User: The target is a galectin from a Rhabditida nematode, and the binder is a nanobody.

Target sequence: MHTLHNPIVPFVEAIREELCVGVRITIKGQIAEHHHHSQDFSIELLSGPNIVFHANFRFDHGSHREHKLVMNSCFNGVWGQEVRYSNPLHHHDHFTIVLEVHESHYTLGVNGFNAGSFNHRVDFRTVQAIGIRGMANIEKVHFEGFNFYDSWDNEHNYGHSGYHGYGTEYYEPPRFSDDHPHRHHFH

Starting nanobody: QVQLVESGGGLVQAGGSLRLSCAASGRTSSILLMGWFRQAPGKERESVAAISVSFDYTHYADSVKGRFTISRDNSKNTVYLQMNSLKPEDTAVYYCAAFGLLPGGGRRGKTYWGQGTQVTVSS

Predicted starting complex, target first:
Amino acid sequence: MHTLHNPIVPFVEAIREELCVGVRITIKGQIAEHHHHSQDFSIELLSGPNIVFHANFRFDHGSHREHKLVMNSCFNGVWGQEVRYSNPLHHHDHFTIVLEVHESHYTLGVNGFNAGSFNHRVDFRTVQAIGIRGMANIEKVHFEGFNFYDSWDNEHNYGHSGYHGYGTEYYEPPRFSDDHPHRHHFH
Amino acid sequence: QVQLVESGGGLVQAGGSLRLSCAASGRTSSILLMGWFRQAPGKERESVAAISVSFDYTHYADSVKGRFTISRDNSKNTVYLQMNSLKPEDTAVYYCAAFGLLPGGGRRGKTYWGQGTQVTVSS
């Protein structure tokens, strides 16, 4: 097992093994007060700059002006079709969120209830990292269902890793702004 | 390495139809997602449609929903874009794109692009 304690949000944690069916990532924390720098709360599974699975908890006073859990993907700067659910979280709520990998989909459990699911759009074995950002304080991130934790233990003490190149609020997806499409790569 | 070759572009009257094809060759087993983008003169390139290689997932830009259909022939590693009810604003160079994994290296992805095919819709 591998566990992060009190990581500073936003952060990206490398997933050093391929995901497989039955992997669970448990995230414990508390929704923060609204403030001008963060307007929502997101959990993301990343493949370089691409977002394989995006779970965005939106709040009424936030930038989207709705109270929804919105799931999607983003490849080459292109967001896919949204999948929408009720957002069970409110300001100051303590939470335990469980992201679980199934054969056909991910599930996101919130405080023991299934908050939603997201069908695979690409092979989940391409996932390289988990990113967490926005208006939450994280107490614990716990990883289960992996086999080779030795490299994880050596790096889990970062706690302060920037949300860098993996769907961070400073990351812009690749844009196709030139005439050379075959040159457009991750950055 | 993956190579993409588009075909099927041309000139068509408004209200007409065209079918674009994109054949993938090389390391095609590494491809996860394929799609079509287009770029009109003076505009940024935009997504048109995408299809998952392995899963039941397609996506369309709002401007083409109900008129365009993306499909895939797995046996030929080929993706098609059926374009119906064409409008002059659909005039663009259409590019096939594929997102795949790089060999040997940490599950890193890469996007491969075709050279593009011109579609011109006359009013």
């Amino acid at each position: 097992m591998h566990t992060l304690h009190n990581p500073i949000v936003p952060f990206v944690e490398a997933i050093r093994e391929e995901l497989c069916v039955g992997v669970r990532i448990t995230i414990k924390g508390q929704i923060a007060e609204h403030h001008h720098h963060s307007q929502d709360f997101s959990i993301e599974l990343l493949s370089g700059p691409n977002i394989v699975f995006h779970a965005n908890f939106r709040f009424d006073h936030g930038s989207h002006r709705e109270h929804k859990l919105v799931m999607n993907s983003c490849f080459n700067g292109v967001w896919g079709q949204e999948v929408r659910y009720s957002n069970p979280l409110h300001h100051h709520d303590h939470f335990t969120i469980v992201l679980e990998v199934h054969e056909s989909h991910y599930t996101l459990g919130v405080n023991g209830f299934n908050a939603g699911s997201f069908n695979h759009r690409v092979d989940f074995r391409t996932v390289q990292a988990i990113g967490i950002r926005g208006m939450a304080n994280i107490e614990k991130v716990h990883f289960e269902g992996f086999n080779f934790y030795d490299s994880w233990d050596n790096e889990h003490n970062y706690g302060h890793s920037g949300y860098h190149g993996y769907g961070t609020e400073y990351y812009e997806p690749p844009r196709f702004s030139d005439d050379h499409p075959h040159r457009h790569h991750f950055h | 390495q993956v190579q993409l070759v588009e075909s099927g572009g041309g000139l068509v009257q408004a209200g007409g139809s065209l079918r674009l094809s994109c054949a993938a060759s090389g390391r095609t087993s590494s491809i996860l997602l394929m799609g079509w983008f287009r770029q009109a003169p003076g505009k940024e390139r935009e997504s048109v449609a995408a299809i998952s290689v392995s899963f039941d997932y397609t996506h369309y830009a709002d401007s083409v929903k109900g008129r365009f259909t993306i499909s895939r022939d797995n046996s030929k590693n080929t993706v098609y874009l059926q374009m119906n009810s064409l409008k002059p604003e659909d005039t663009a160079v259409y590019y096939c794109a594929a997102f795949g994994l790089l060999p040997g290296g940490g599950r890193r992805g890469k996007t491969y692009w075709g050279q593009g095919t011109q579609v011109t819709v006359s009013s």

Where do they meet?

Model: The site is mostly target loops, including Phe75 to Gln81 and His120 to Asp123, along with helical Arg125 and Thr126 and strand residues Asn50 and Gln128. The nanobody uses all three binding loops, CDR1 to CDR3, while its framework Phe37 and Ser47 rest against target Val78. Numbering is sequential along each chain. All structures and binding effects here are computed, not measured.

User: What does S52D/G109R do to the nanobody?

Model: Predicted affinity falls sharply. Ser52 in CDR2 hydrogen-bonds to the backbone of target Arg121, while Gly109 in CDR3 has no steady partner. The variant cannot be placed reliably, so its contacts are unknown, and either new charge could be responsible.

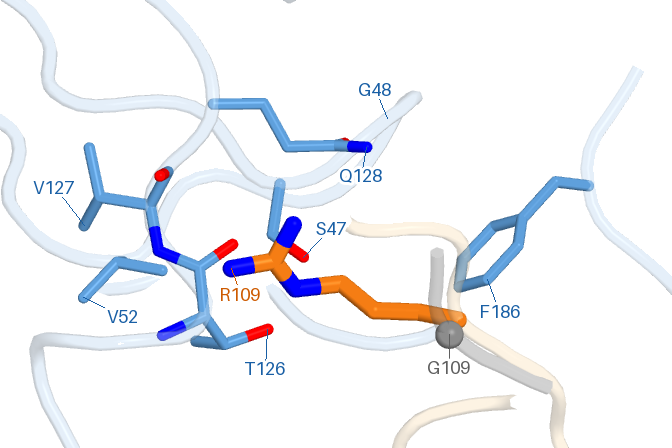
G109R is overlaid on the earlier pose near target Thr126 and Gln128, with the old residue gray, the new orange and the target blue. The close-ups each come from a single predicted structure, whose polar contacts are dashed; the text follows the consensus of the predictions, so the two can differ.

User: What about T58L/R108Y?

Model: It ranks far worse than the start. Thr58 in CDR2 only grazes target Gln81, as Arg108 in CDR3 does target Gln128. Such light contacts don't explain why the variant has no dependable pose.

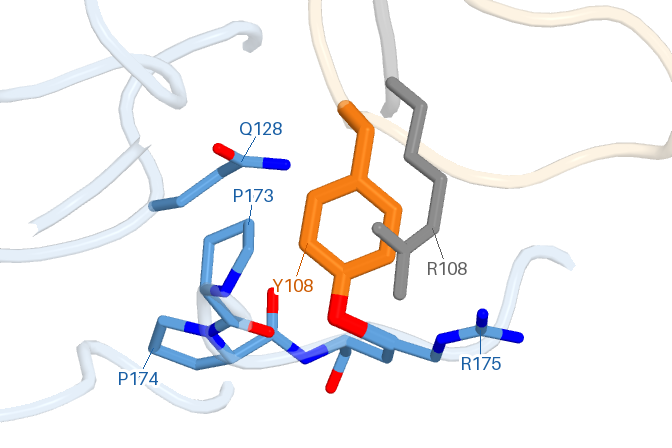
R108Y is shown with target Gln128, Pro173, Pro174 and Arg175.

User: And S52G alone?

Model: Predicted binding is much weaker, with no clear placement. Glycine removes the hydroxyl available to the backbone of target Arg121 and may loosen CDR2. This single swap suggests that the serine matters.

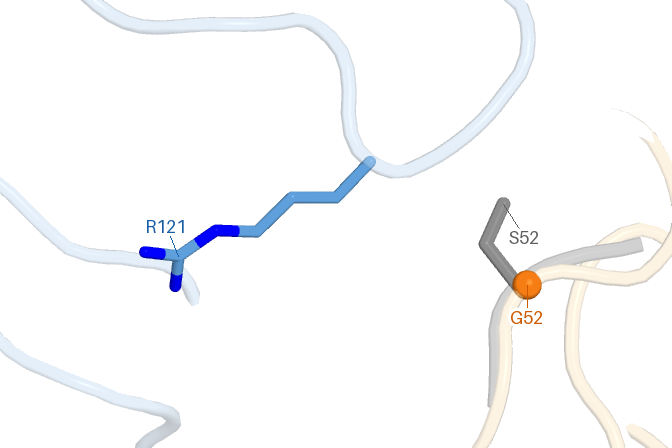
S52G is overlaid on the earlier pose beside target Arg121.

User: How does Y57L/T58R fare?

Model: It underperforms badly in silico, and its pose is uncertain. Tyr57 in CDR2 links two target loops, hydrogen-bonding to the Gln81 backbone and lying against Arg121. Leucine lacks both ring and hydroxyl, though the arginine replacing lightly engaged Thr58 may also hurt.

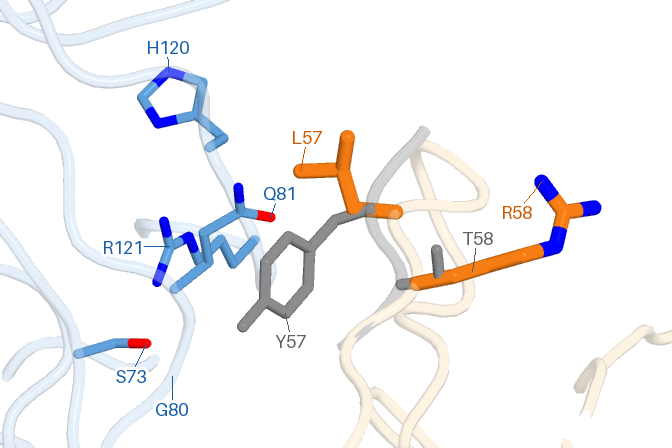
Y57L/T58R is overlaid on the earlier pose near target Gln81 and Arg121.

User: And Y57L/L101D?

Model: This also ranks far worse, without a trustworthy pose. Besides losing the tyrosine, it puts a charge where CDR3's Leu101 rests on target Thr126. Burying aspartate is generally costly, but neither swap is isolated.

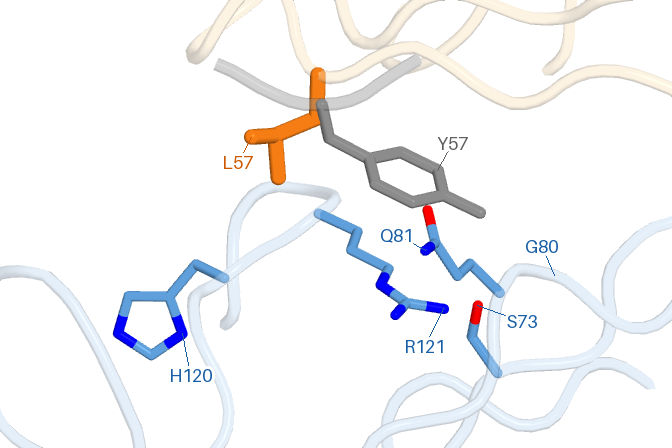
Y57L is overlaid on the earlier pose near target Gly80, Gln81 and Arg121.

User: What happens with Y57K/H59Y?

Model: Predicted affinity falls steeply, and no reliable complex emerges. Lysine replaces the ring beside target Arg121 with a like charge, which may repel it. Tyrosine might also crowd target Gly80, where CDR2's His59 sits.

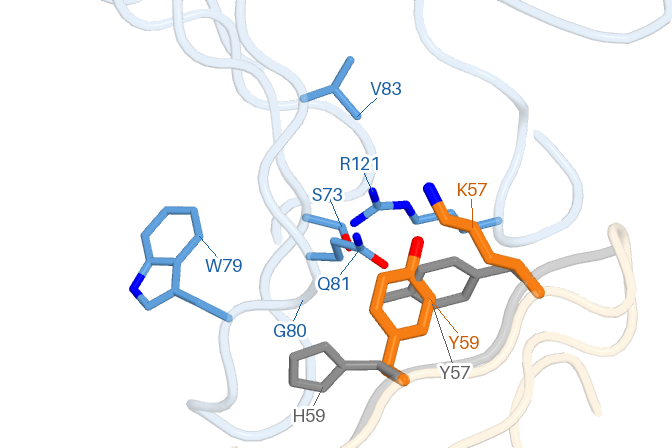
Y57K/H59Y is overlaid on the earlier pose near target Gly80 and Arg121.

User: How about H59Y/F99T?

Model: Predicted binding is far weaker. Phe99 in CDR3 lies against target Asn50 and Phe75, and threonine may be too short and polar to substitute. With the pose unresolved and binder position 59 also changed, the cause stays open.

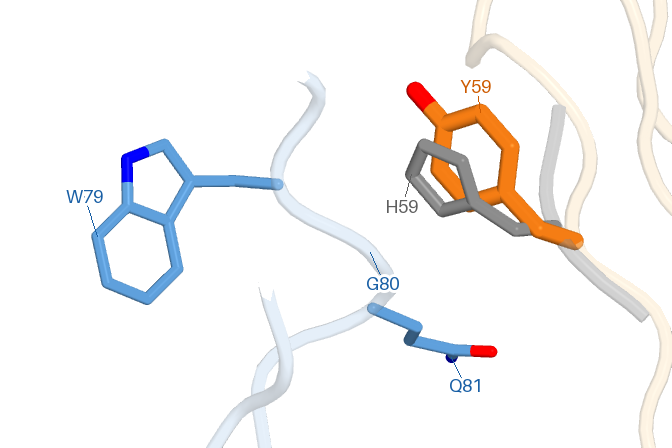
H59Y appears with target Trp79, Gly80 and Gln81.

User: What does L32R/F99K give?

Model: The variant ranks far worse and has no settled placement. Leu32 in CDR1 covers target Val122 and Thr126, while binder Phe99 meets target Phe75. Both swaps put charges into largely nonpolar contacts, a plausible penalty.

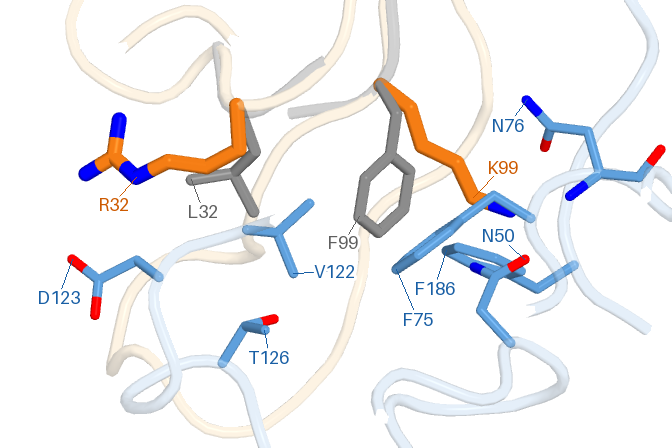
L32R/F99K is overlaid on the earlier pose near target Phe75, Val122 and Thr126.

User: And Y57F/R108L?

Model: It underperforms heavily in silico, leaving the new contacts uncertain. Phenylalanine keeps the ring but has no hydroxyl to offer the backbone of target Gln81. That could matter, although replacing binder Arg108 near target Gln128 may contribute.

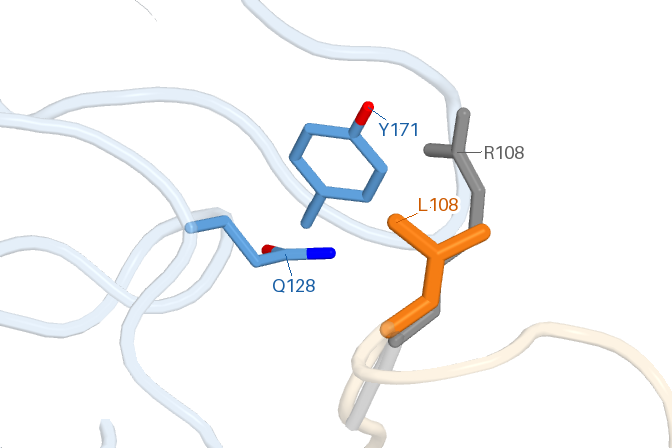
R108L is drawn with target Gln128 and Tyr171.

User: What about H59Q?

Model: Predicted affinity rises, and this variant replaces the start as the working design. Histidine rests on target Gly80, whereas glutamine lightly brushes the stretch from Val78 to Gln81. A flexible polar side chain may fit this loop more easily, but the contacts don't clearly explain the gain.

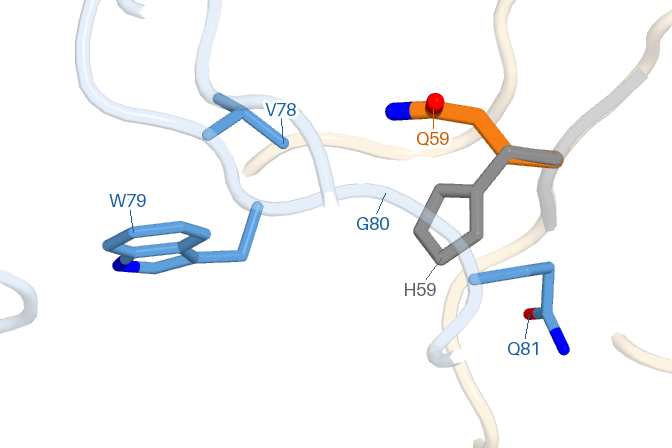
H59Q is shown beside target Val78, Trp79, Gly80 and Gln81.

User: How does L32K do on that background?

Model: It ranks far worse than the working design, with no convincing pose. Leucine's contact with target Val122 and Thr126 probably depends on a nonpolar side chain, which also fits the earlier variant carrying arginine here.

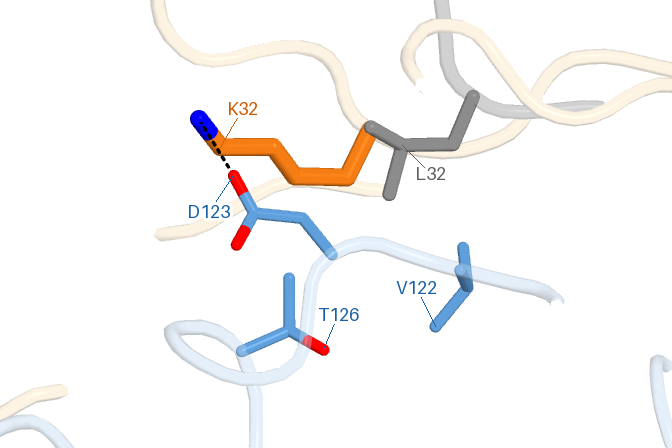
L32K appears with target Val122, Asp123 and Thr126.

User: And L33E/F99W?

Model: Predicted binding is much weaker, and the binder's placement is unclear. CDR1's Leu33 and CDR3's Phe99 both touch target Phe75. Glutamate brings charge to that ring and tryptophan adds bulk, so either could disrupt the patch.

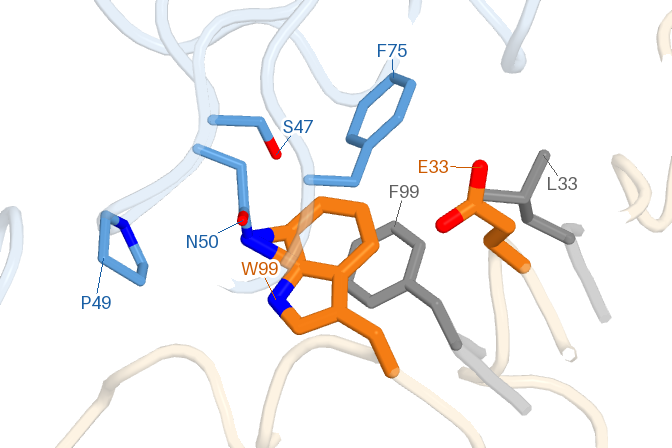
L33E/F99W is drawn with target Asn50 and Phe75.

User: What comes of Y57W/F99G?

Model: Predicted affinity falls a long way, with no reliable pose to inspect. Tryptophan may not reproduce tyrosine's hydrogen bonds, which in the working design reach target Arg121 as well as the Gln81 backbone. Glycine, meanwhile, leaves no side chain to cover target Phe75.

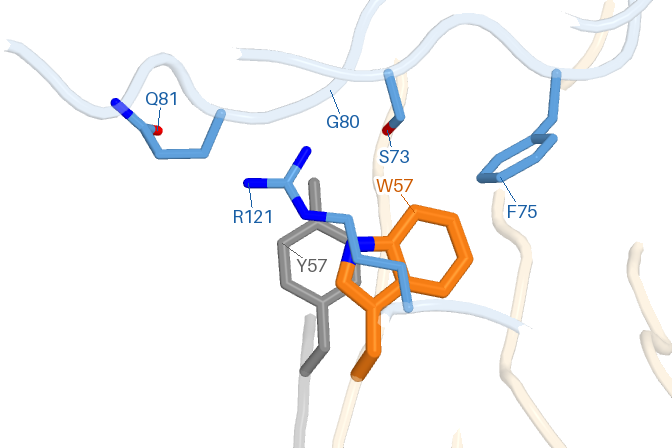
Y57W is shown with target Phe75, Gln81 and Arg121.

User: What about F55H?

Model: It ranks far worse. Phe55 in CDR2 lies along target His120 to Asp123. Histidine keeps those contacts and adds a hydrogen bond to the Asp123 backbone. Elsewhere, binder Phe99 gains contact with target Asn76, but binder Leu32 loses target Val122. The extra bond apparently cannot compensate for a smaller, more polar ring.

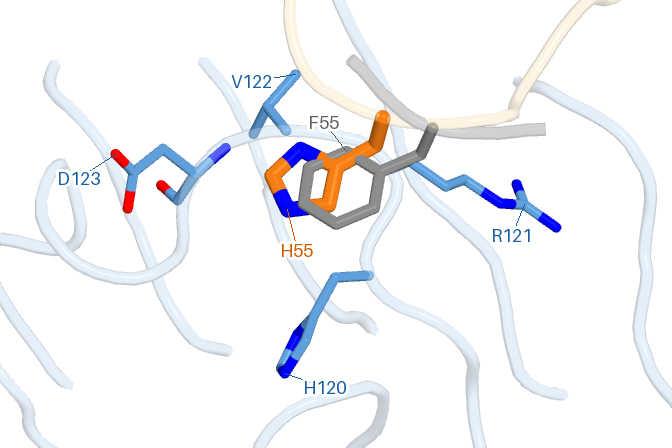
F55H appears beside target His120 through Asp123.

User: And F55Y/G105V?

Model: Predicted affinity is about unchanged, so neither swap is kept. Tyrosine covers the same target stretch as phenylalanine, suggesting that a six-membered aromatic ring suits it. In CDR3, Gly105 has no steady contact, and valine only skims target Arg175.

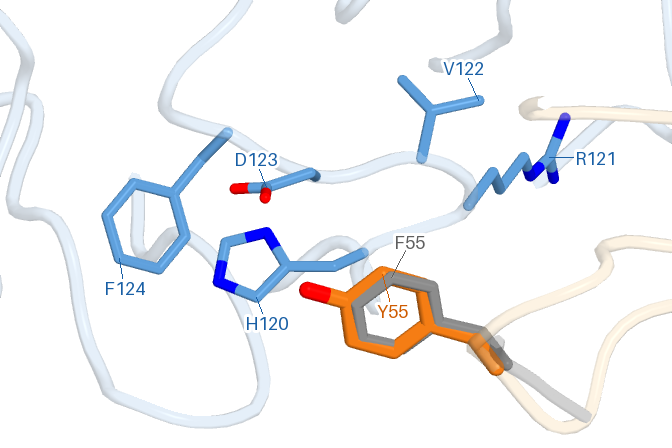
F55Y appears beside target His120 through Phe124.

User: How does R107F/R108H fare?

Model: It outperforms the working design in silico, and both swaps carry forward. CDR3's Arg107 forms a salt bridge with target Glu18, hydrogen-bonds to the Arg125 backbone and touches Thr126 and Gln128. Phenylalanine simply rests on Gln128. At binder position 108, histidine sits against target Glu169, which arginine only grazes. Improved packing or reduced positive charge might outweigh the lost polar bonds, but the contacts don't settle it.

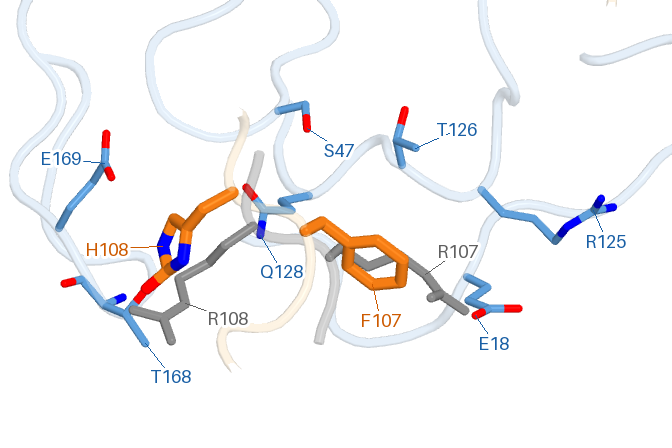
R107F/R108H is shown with target Glu18, Arg125, Gln128 and Glu169.

User: What does F99L/G109V do?

Model: Predicted binding is stronger, making this the working design. Leucine keeps the contact with target Phe75 but gives up Asn50. Valine settles against target Thr126, whereas glycine only brushes Asn50. The pose shifts, and binder Leu33 loses a contact with target Val122. The new nonpolar packing may help, though neither swap earns the credit alone.

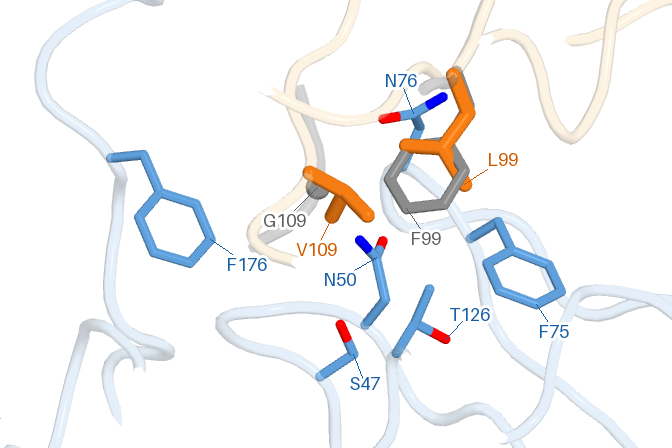
F99L/G109V is shown near target Asn50, Phe75 and Thr126, with the old binder laid onto the new pose.

User: Which design is best overall?

Model: H59Q/F99L/R107F/R108H/G109V, which ranks far better than the start and has a confidently predicted interface.

Final sequence: QVQLVESGGGLVQAGGSLRLSCAASGRTSSILLMGWFRQAPGKERESVAAISVSFDYTQYADSVKGRFTISRDNSKNTVYLQMNSLKPEDTAVYYCAALGLLPGGGFHVKTYWGQGTQVTVSS

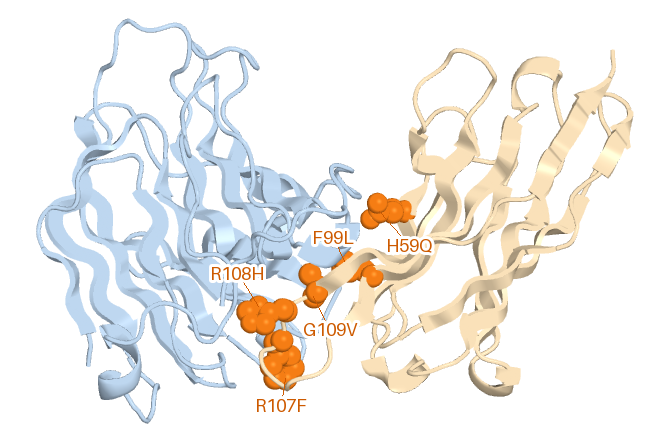
The final complex shows the target in pale blue, the binder in pale orange and the changed side chains as orange spheres.

User: What does this target want from a binder?

Model: The predictions favor a CDR2 that fits closely against the target loops. That means serine at 52 for the backbone of target Arg121, phenylalanine or probably tyrosine at 55 along target His120 to Asp123, and glutamine at 59 beside target Gly80. Binder Tyr57, bridging target Gln81 and Arg121, also looks worth keeping, although it is never changed alone.

They also favor nonpolar cover from the binder: Leu32 on target Val122, Leu33 and Leu99 on target Phe75, Phe37 on target Val78, and Val109 on target Thr126. In the final pose, binder Phe107 lies against target Glu18, Arg125 and Thr126, while binder His108 and Thr111 hydrogen-bond to target Gln128 and Asn76, respectively.

The clearest things to avoid in the binder are glycine at 52, lysine at 32 and histidine at 55. Paired swaps also caution against charge beside target Phal75's ring. Overall, the predictions favor well-fitted nonpolar packing around the existing CDR2 hydrogen bonds, and an added polar bond is no guarantee of improvement.